Biochemist: The target is peptide-methionine (R)-S-oxide reductase, with this sequence: MSDYKVNKSEKEWKAQLSDEEYRVLRKKGTEYPHTGKYNLHFENGDYHCKACNAKLFESEHKFESGCGWPSFDKAVEGAITYIRDTSHGMIRTETICANCGSHLGHVFEDGPQETTGQRYCINSVSIDFDAKKG

The starting minibinder is: QKKENEKLADEILEIFEEDPELIFAFFMYSEEIKGKSSREERVKFLREIAKGKFKDAAKDPSEEQLKIIKKKMKDKKFREMIKKQMLKYLQ

Here is the predicted structure of the unmutated complex.
Amino acid sequence: MSDYKVNKSEKEWKAQLSDEEYRVLRKKGTEYPHTGKYNLHFENGDYHCKACNAKLFESEHKFESGCGWPSFDKAVEGAITYIRDTSHGMIRTETICANCGSHLGHVFEDGPQETTGQRYCINSVSIDFDAKKG
Amino acid sequence: QKKENEKLADEILEIFEEDPELIFAFFMYSEEIKGKSSREERVKFLREIAKGKFKDAAKDPSEEQLKIIKKKMKDKKFREMIKKQMLKYLQ
């Protein structure tokens, strides 16, 4: 059942993460739109899972979608596990970190058609940015 | 119809200004709103958002996030962006 490479008890996760990080990453909360520090962040670098530090997204795939959350048109191959979400009578696809199972956000098929057509809509709280040198 | 849409958008926006927590569902469920089969269904859904049907969907947001969003609702550009998106839904 648990195939994650990083497994911790929820007590251990709660001790490691801030209250808001835990609420989003482990309890599947969602940050408010337009509040996250990475929403309009476009510096060159990589985004890692805030819980386990696995590489999830690269800055070259980040774009401004207007949705109020960081948006990417492509994830690092193998970094994301996809879960069908039928809550509220909608079919959405939840994205979770494949390495530790933490909640990241959702992916939609209404992204830029000139690239992938995908829009990963990701909580800023779920990721941590690591700047590239040049 | 344009005048009616403007009046409805202003009405809902005023509700959001009085209770900024309501905008979570407005942005979170944008695909649900767009997917409604008719303008009448989109209006119904927007009114449900404005009445607070989905207010708990954020699952206990932090006080810092609440402070940020309340400040953003005082920003004229932010309110204009919300209204513009509402008008698209009402077409």
């Amino acid at each position: 059942m648990s195939d994650y490479k990083v497994n911790k008890s929820e007590k251990e996760w709660k001790a490691q993460l801030s209250d808001e990080e835990y609420r989003v990453l482990r309890k599947k909360g969602t940050e408010y739109p337009h509040t996250g520090k990475y929403n309009l962040h476009f510096e060159n670098g990589d985004y890692h899972c805030k819980a386990c530090n696995a590489k999830l997204f690269e800055s070259e795939h980040k774009f401004e979608s207007g949705c109020g959350w960081p948006s990417f048109d492509k994830a690092v191959e193998g970094a994301i596990t996809y879960i069908r979400d039928t809550s509220h009578g909608m079919i959405r696809t939840e994205t979770i970190c494949a390495n530790c199972g933490s909640h990241l956000g959702h992916v939609f098929e209404d992204g830029p058609q000139e690239t992938t057509g995908q829009r990963y809509c990701i909580n800023s709280v779920s990721i941590d940015f690591d700047a590239k040198k040049g | 119809q344009k005048k009616e849409n403007e009046k409805l958008a202003d009405e809902i926006l005023e509700i959001f200004e009085e209770d900024p927590e309501l905008i979570f569902a407005f942005f979170m469920y944008s695909e649900e709103i767009k997917g409604k089969s008719s303008r009448e269904e989109r209006v119904k859904f927007l009114r449900e958002i404005a009445k607070g049907k989905f207010k708990d969907a954020a699952k206990d947001p932090s006080e810092e996030q609440l402070k940020i969003i309340k400040k953003k609702m005082k920003d004229k550009k932010f309110r204009e962006m919300i209204k513009k998106q509402m008008l698209k839904y009402l077409q």

Structural biologist: All the structures and binding outcomes here are computed rather than measured.

Biochemist: What does the first trial, P61F+Q85H, do?

Structural biologist: Predicted affinity increases, and both changes are kept. In a binder loop, Pro61 touches only the target's Tyr32, whereas Phe61 also reaches Arg23 and Glu31. In binder helix 6, Gln85 has no lasting partner, but His85 hydrogen-bonds to the backbone of target Gly66. The broader ring, the new bond or both could be responsible.

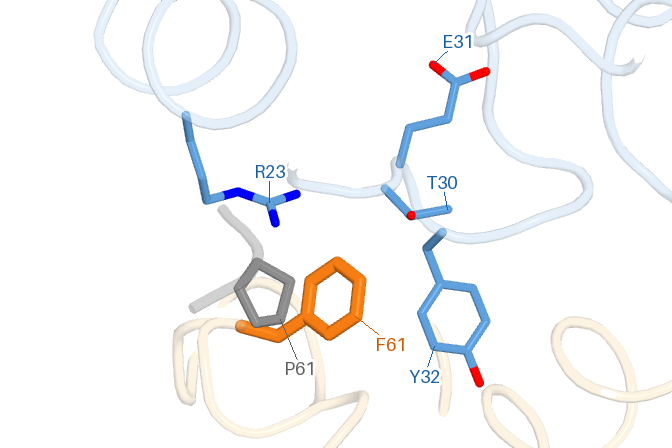
P61F beside target Arg23, Thr30, Glu31 and Tyr32, with the old side chain gray, the new one orange and target residues blue. In every panel, a dashed line is a polar contact in that particular model; the discussion ignores those that don't recur across predictions.

Biochemist: How does F27A+K34R fare on that design?

Structural biologist: Predicted binding is reduced, so neither change stays. Both sit in binder helix 2, where Phe27 lies against the target's Pro33, His34 and Trp69, and Lys34 forms a salt bridge with target Asp110. The variant cannot be placed reliably. Losing the ring is a plausible cause, since arginine preserves the charge at 34, but the effects aren't separated.

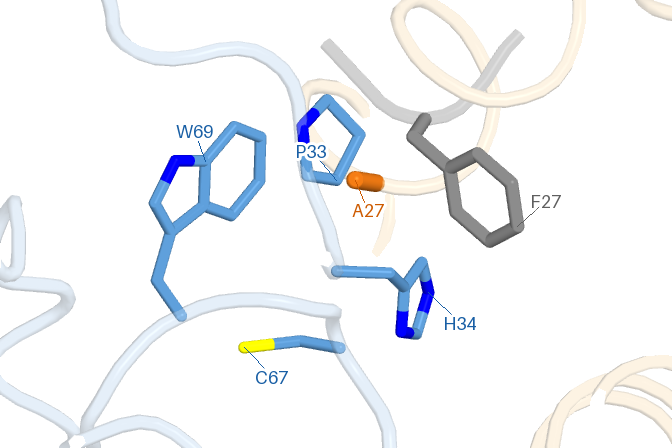
F27A with target Pro33, His34, Cys67 and Trp69.

Biochemist: What about F61L?

Structural biologist: It is predicted to weaken binding greatly, and Phe61 stays. The variant has no trustworthy binding position, so its contacts are unknown. Leucine is hydrophobic too, but its branched shape may be a poor substitute for a flat ring against the target's Arg23, Glu31 and Tyr32.

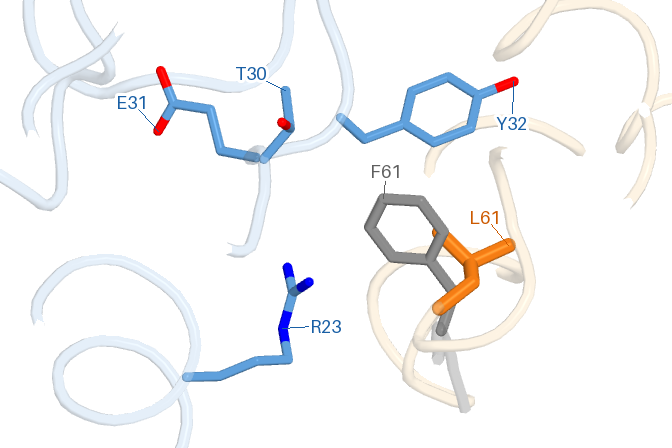
F61L laid onto the earlier design's pose, with target Arg23, Thr30, Glu31 and Tyr32.

Biochemist: And F27W?

Structural biologist: Predicted affinity decreases sharply, and the change is dropped. Again the modelled complex is too uncertain to interpret. Tryptophan's double ring may be too bulky for the place phenylalanine occupies beside the target's Pro33, His34 and Trp69.

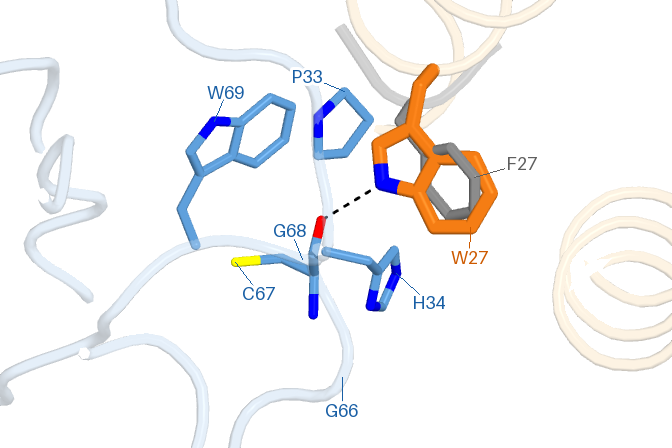
F27W with target Pro33, His34 and Gly66 through Trp69.

Biochemist: What happens with I23A?

Structural biologist: Predicted binding is essentially unchanged, and the best design so far keeps Ile23. Either side chain, projecting from helix 2, only grazes target Tyr32, so there seems little to lose. The salt bridge from binder Lys34 to target Asp110 also disappears, suggesting that it contributes little.

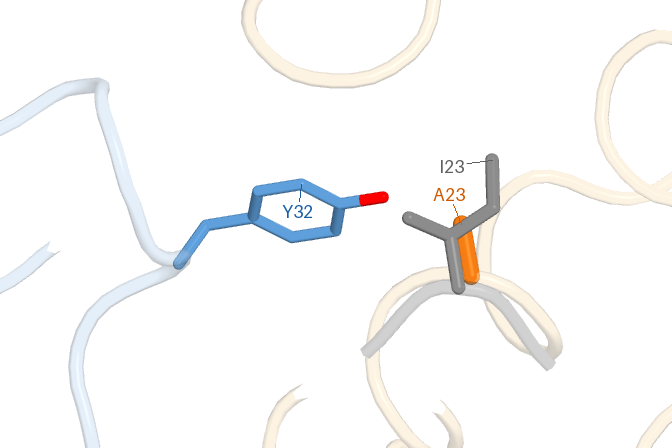
I23A beside target Tyr32.

Biochemist: How does E32H turn out?

Structural biologist: The modelled interaction gets stronger, and His32 is carried forward. Glutamate and histidine both rest against target Met90 from helix 2. Elsewhere, binder Glu31 loses contact with target Phe108, and binder Lys34 loses both its bridge to target Asp110 and its proximity to the like-charged Arg119. The contacts don't clearly explain the gain, though a largely neutral ring may suit methionine better than a carboxylate does.

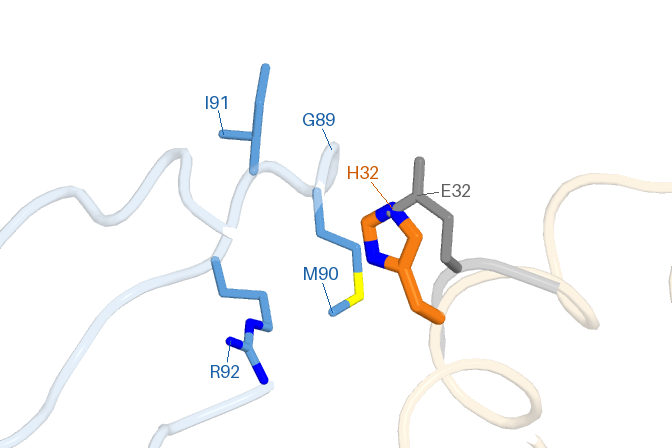
E32H with target Gly89, Met90, Ile91 and Arg92.

Biochemist: What comes of F24S+F61Y?

Structural biologist: The pair is computed to be highly unfavorable and is discarded. Phe24, in binder helix 2, covers the target's Thr30, Tyr32 and Pro33, while serine offers only a hydrogen bond to Tyr32. Binder Tyr61 touches target Thr30 and Tyr32 but gives up Arg23 and Glu31. The hydrogen bonds from binder Pro20's backbone to target Tyr32 and from binder His85 to target Gly66 also go. The interface appears to shift, and neither change can be blamed alone.

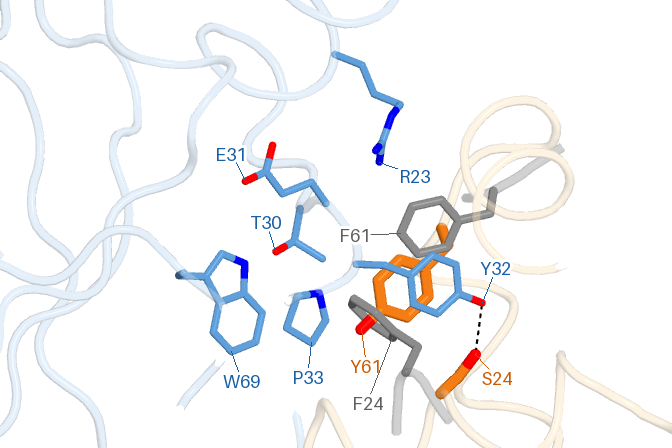
F24S+F61Y with target Arg23, Thr30 through Pro33, and Trp69.

Biochemist: What does A58Y do?

Structural biologist: Predicted binding is much reduced, so Ala58 remains. Neither residue at this helix 4 position makes lasting contact with the target. Binder Phe61 loses touch with target Glu31, and binder Phe78 meets target His34, but these small shifts don't account for so large a drop.

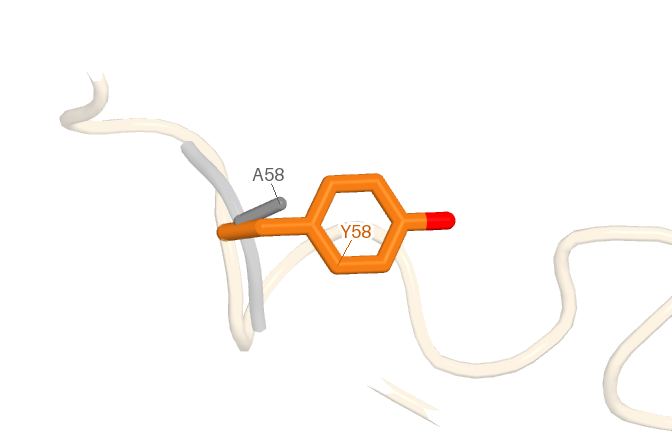
A58Y, with no target residue near enough to be drawn.

Biochemist: And I23L+M28F?

Structural biologist: Predicted binding is improved, and both helix 2 changes join the best design so far. Their partners stay the same: target Tyr32 for position 23, and target His88 and Met90 for position 28. Binder Phe24 gains a backbone hydrogen bond to Tyr32, while binder Phe27 loses contact with target Trp69. The new side chains may fit the same surfaces more snugly, but the credit can't be divided.

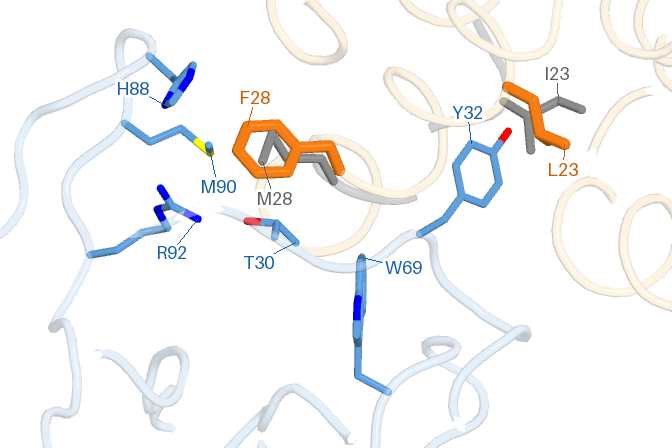
I23L+M28F with target Thr30, Tyr32, Trp69, His88, Met90 and Arg92.

Biochemist: How does L23S+F61M compare?

Structural biologist: The modelled interaction gets weaker, and the pair is set aside. Ser23 trades leucine's nonpolar contact with target Tyr32 for a hydrogen bond. Met61 keeps Tyr32 but misses the target's Arg23 and Glu31. Binder Pro20 and Phe24 also lose their backbone hydrogen bonds to Tyr32. New contacts elsewhere apparently don't compensate, and either change could be the cause.

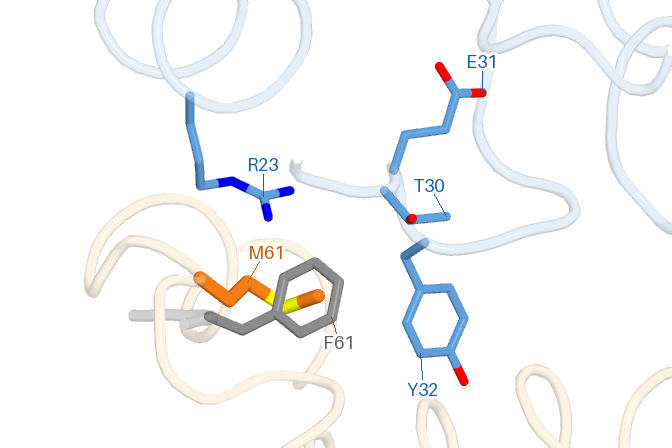
F61M with target Arg23, Thr30, Glu31 and Tyr32.

Biochemist: What is the result for F24L+M81L?

Structural biologist: Predicted affinity decreases steeply, so both are rejected. Beforehand, binder Phe24 lies across the target's Thr30, Tyr32 and Pro33, and Met81 in binder helix 6 touches target His34. Afterward, no dependable arrangement emerges. Both trials that replace Phe24 fare badly, which hints that its ring matters, although each includes another change.

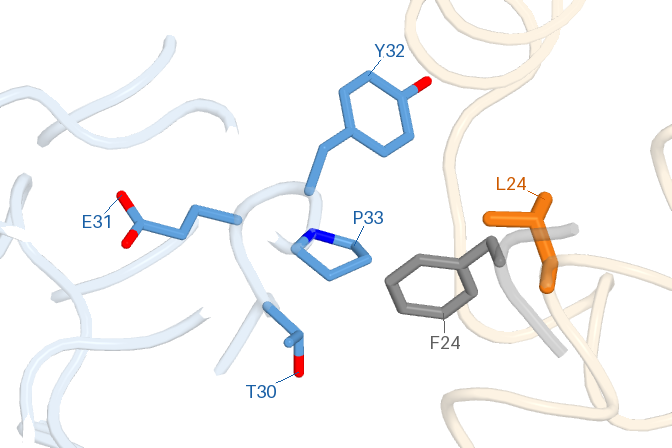
F24L with target Thr30, Glu31, Tyr32 and Pro33.

Biochemist: What about F27Y?

Structural biologist: It is predicted to strengthen binding and is kept. Tyr27 retains phenylalanine's contacts with target Pro33 and His34, adds Cys67 and Trp69, and hydrogen-bonds to His34. Binder Phe61 lets go of target Glu31. Tyrosine probably suits this partly polar patch because it adds hydrogen bonding while keeping the ring that alanine lacks, without tryptophan's width.

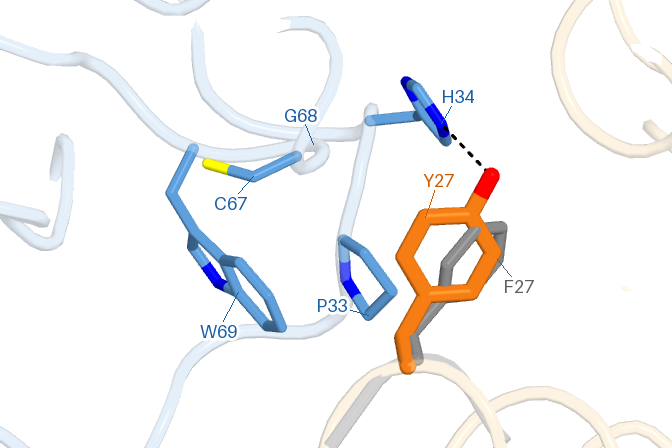
F27Y with target Pro33, His34, Cys67, Gly68 and Trp69.

Biochemist: How does I69T fare?

Structural biologist: It is computed to be unfavorable, so Ile69 stays in helix 5. Both side chains touch target Tyr32, and binder Phe61 even regains target Glu31, so no lost partner explains the result. The smaller, more polar threonine may simply cover the tyrosine ring less well.

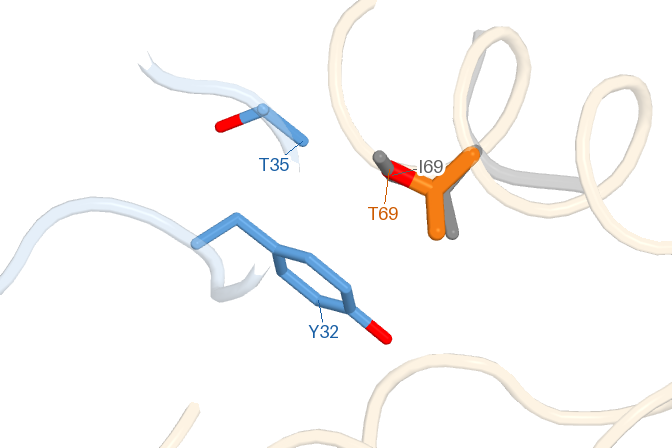
I69T with target Tyr32 and Thr35.

Biochemist: And H32V?

Structural biologist: Predicted affinity is about the same, and the binder keeps His32. Valine still meets target Met90 and also touches Arg92. A ring therefore seems unnecessary here, and histidine's advantage over glutamate may come from removing the negative charge.

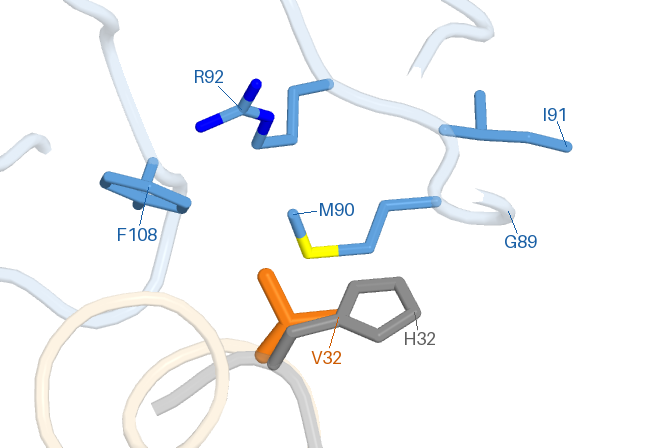
H32V with target Gly89 through Arg92 and Phe108.

Biochemist: What happens with F61P?

Structural biologist: The modelled interaction gets much weaker, and Phe61 is retained. Proline, the starting residue, touches target Tyr32 but cannot reach Arg23. Binder Pro20 and Leu23 also come away from Tyr32. New hydrogen bonds, from binder Asp60's backbone to target Arg23 and from binder Ser62 to target Glu20, don't make up the difference. Because His85 is still present, this trial isolates phenylalanine's value in the best design so far.

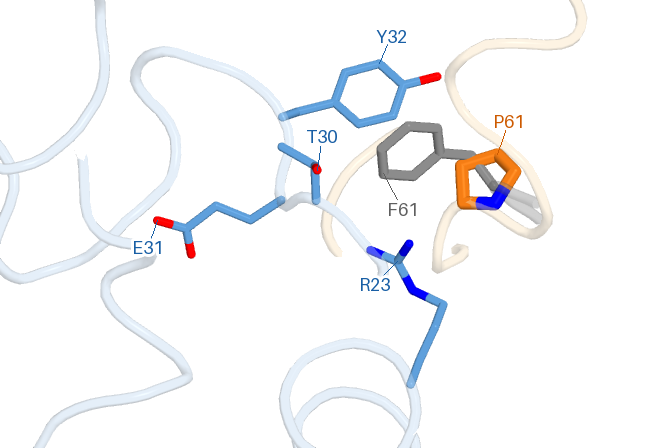
F61P with target Arg23, Thr30, Glu31 and Tyr32.

Biochemist: And with F61A?

Structural biologist: Predicted binding is greatly reduced, and the change is dropped. Alanine likewise keeps target Tyr32 and loses Arg23, while binder Pro20 and Leu23 again part from Tyr32. That argues against proline's rigid backbone being the main problem. The phenyl ring seems to span the target's Arg23 and Tyr32 and help seat the latter against binder helix 2.

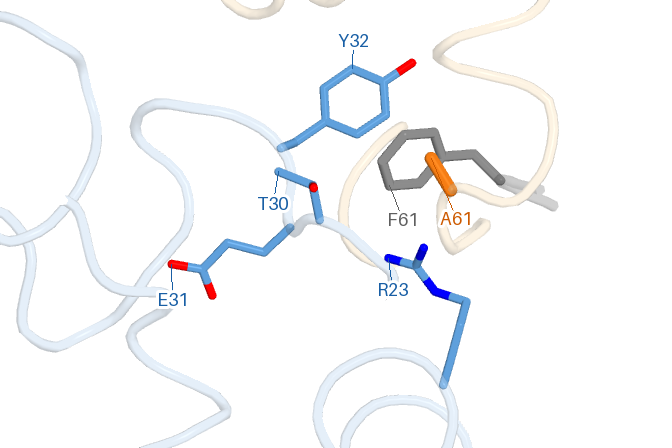
F61A with target Arg23, Thr30, Glu31 and Tyr32.

Biochemist: What does Y29V+H85V do?

Structural biologist: It is predicted to weaken binding substantially, so neither change is adopted. Tyr29 in binder helix 2 rests on the target's His88 and Met90, whereas valine only brushes Met90. Val85 sits at the edge of target Gly66, and its side chain cannot form histidine's hydrogen bond. Either loss could contribute.

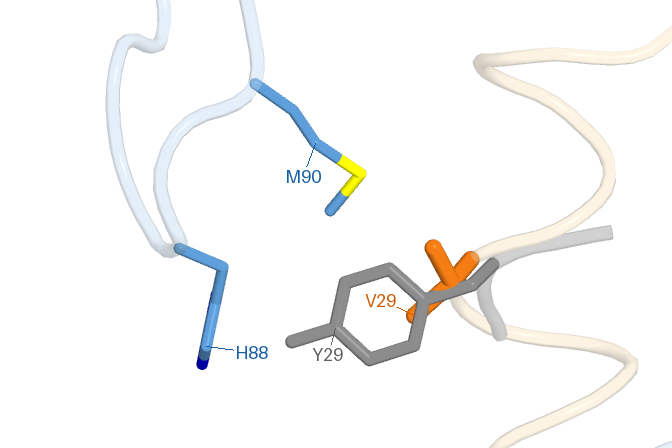
Y29V with target His88 and Met90.

Biochemist: Which design is best overall?

Structural biologist: The one from the F27Y trial, carrying I23L+F27Y+M28F+E32H+P61F+Q85H. Its predicted binding is greatly improved over the start, and its interface is modelled with confidence. Its sequence is: QKKENEKLADEILEIFEEDPELLFAFYFYSEHIKGKSSREERVKFLREIAKGKFKDAAKDFSEEQLKIIKKKMKDKKFREMIKKHMLKYLQ

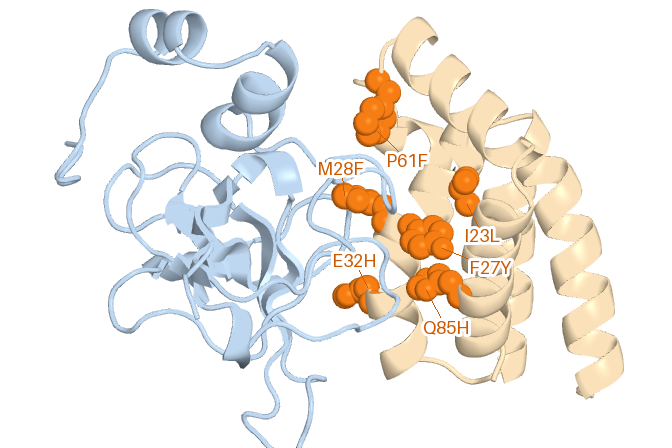
The whole final complex, with the target pale blue, the binder pale orange and side chains that differ from the start as orange spheres.

Biochemist: So what does this target want from a binder?

Structural biologist: The predictions favor surrounding the target's Tyr32 with nonpolar side chains: binder Pro20, Leu23, Phe24, Phe61 and Ile69. The evidence is strongest for phenylalanine at 61, which also reaches target Arg23. At binder position 27 they favor tyrosine, with its ring against target Pro33 and Trp69 and a hydrogen bond to His34, which binder Phe78 and Met81 also touch.

Over the target's His88 and Met90, the favored design places aromatic Phe28 and Tyr29, and its His85 bonds to the backbone of target Gly66. Support for those three, as for Phe24, comes only from paired changes. At binder position 32, histidine or valine serves, and glutamate is less suitable.

The predictions argue against leucine, proline or alanine at binder position 61, tryptophan at 27, threonine at 69 and, for unclear reasons, tyrosine at 58. More tentatively, they discourage giving up nonpolar cover on target Tyr32 for a serine hydrogen bond.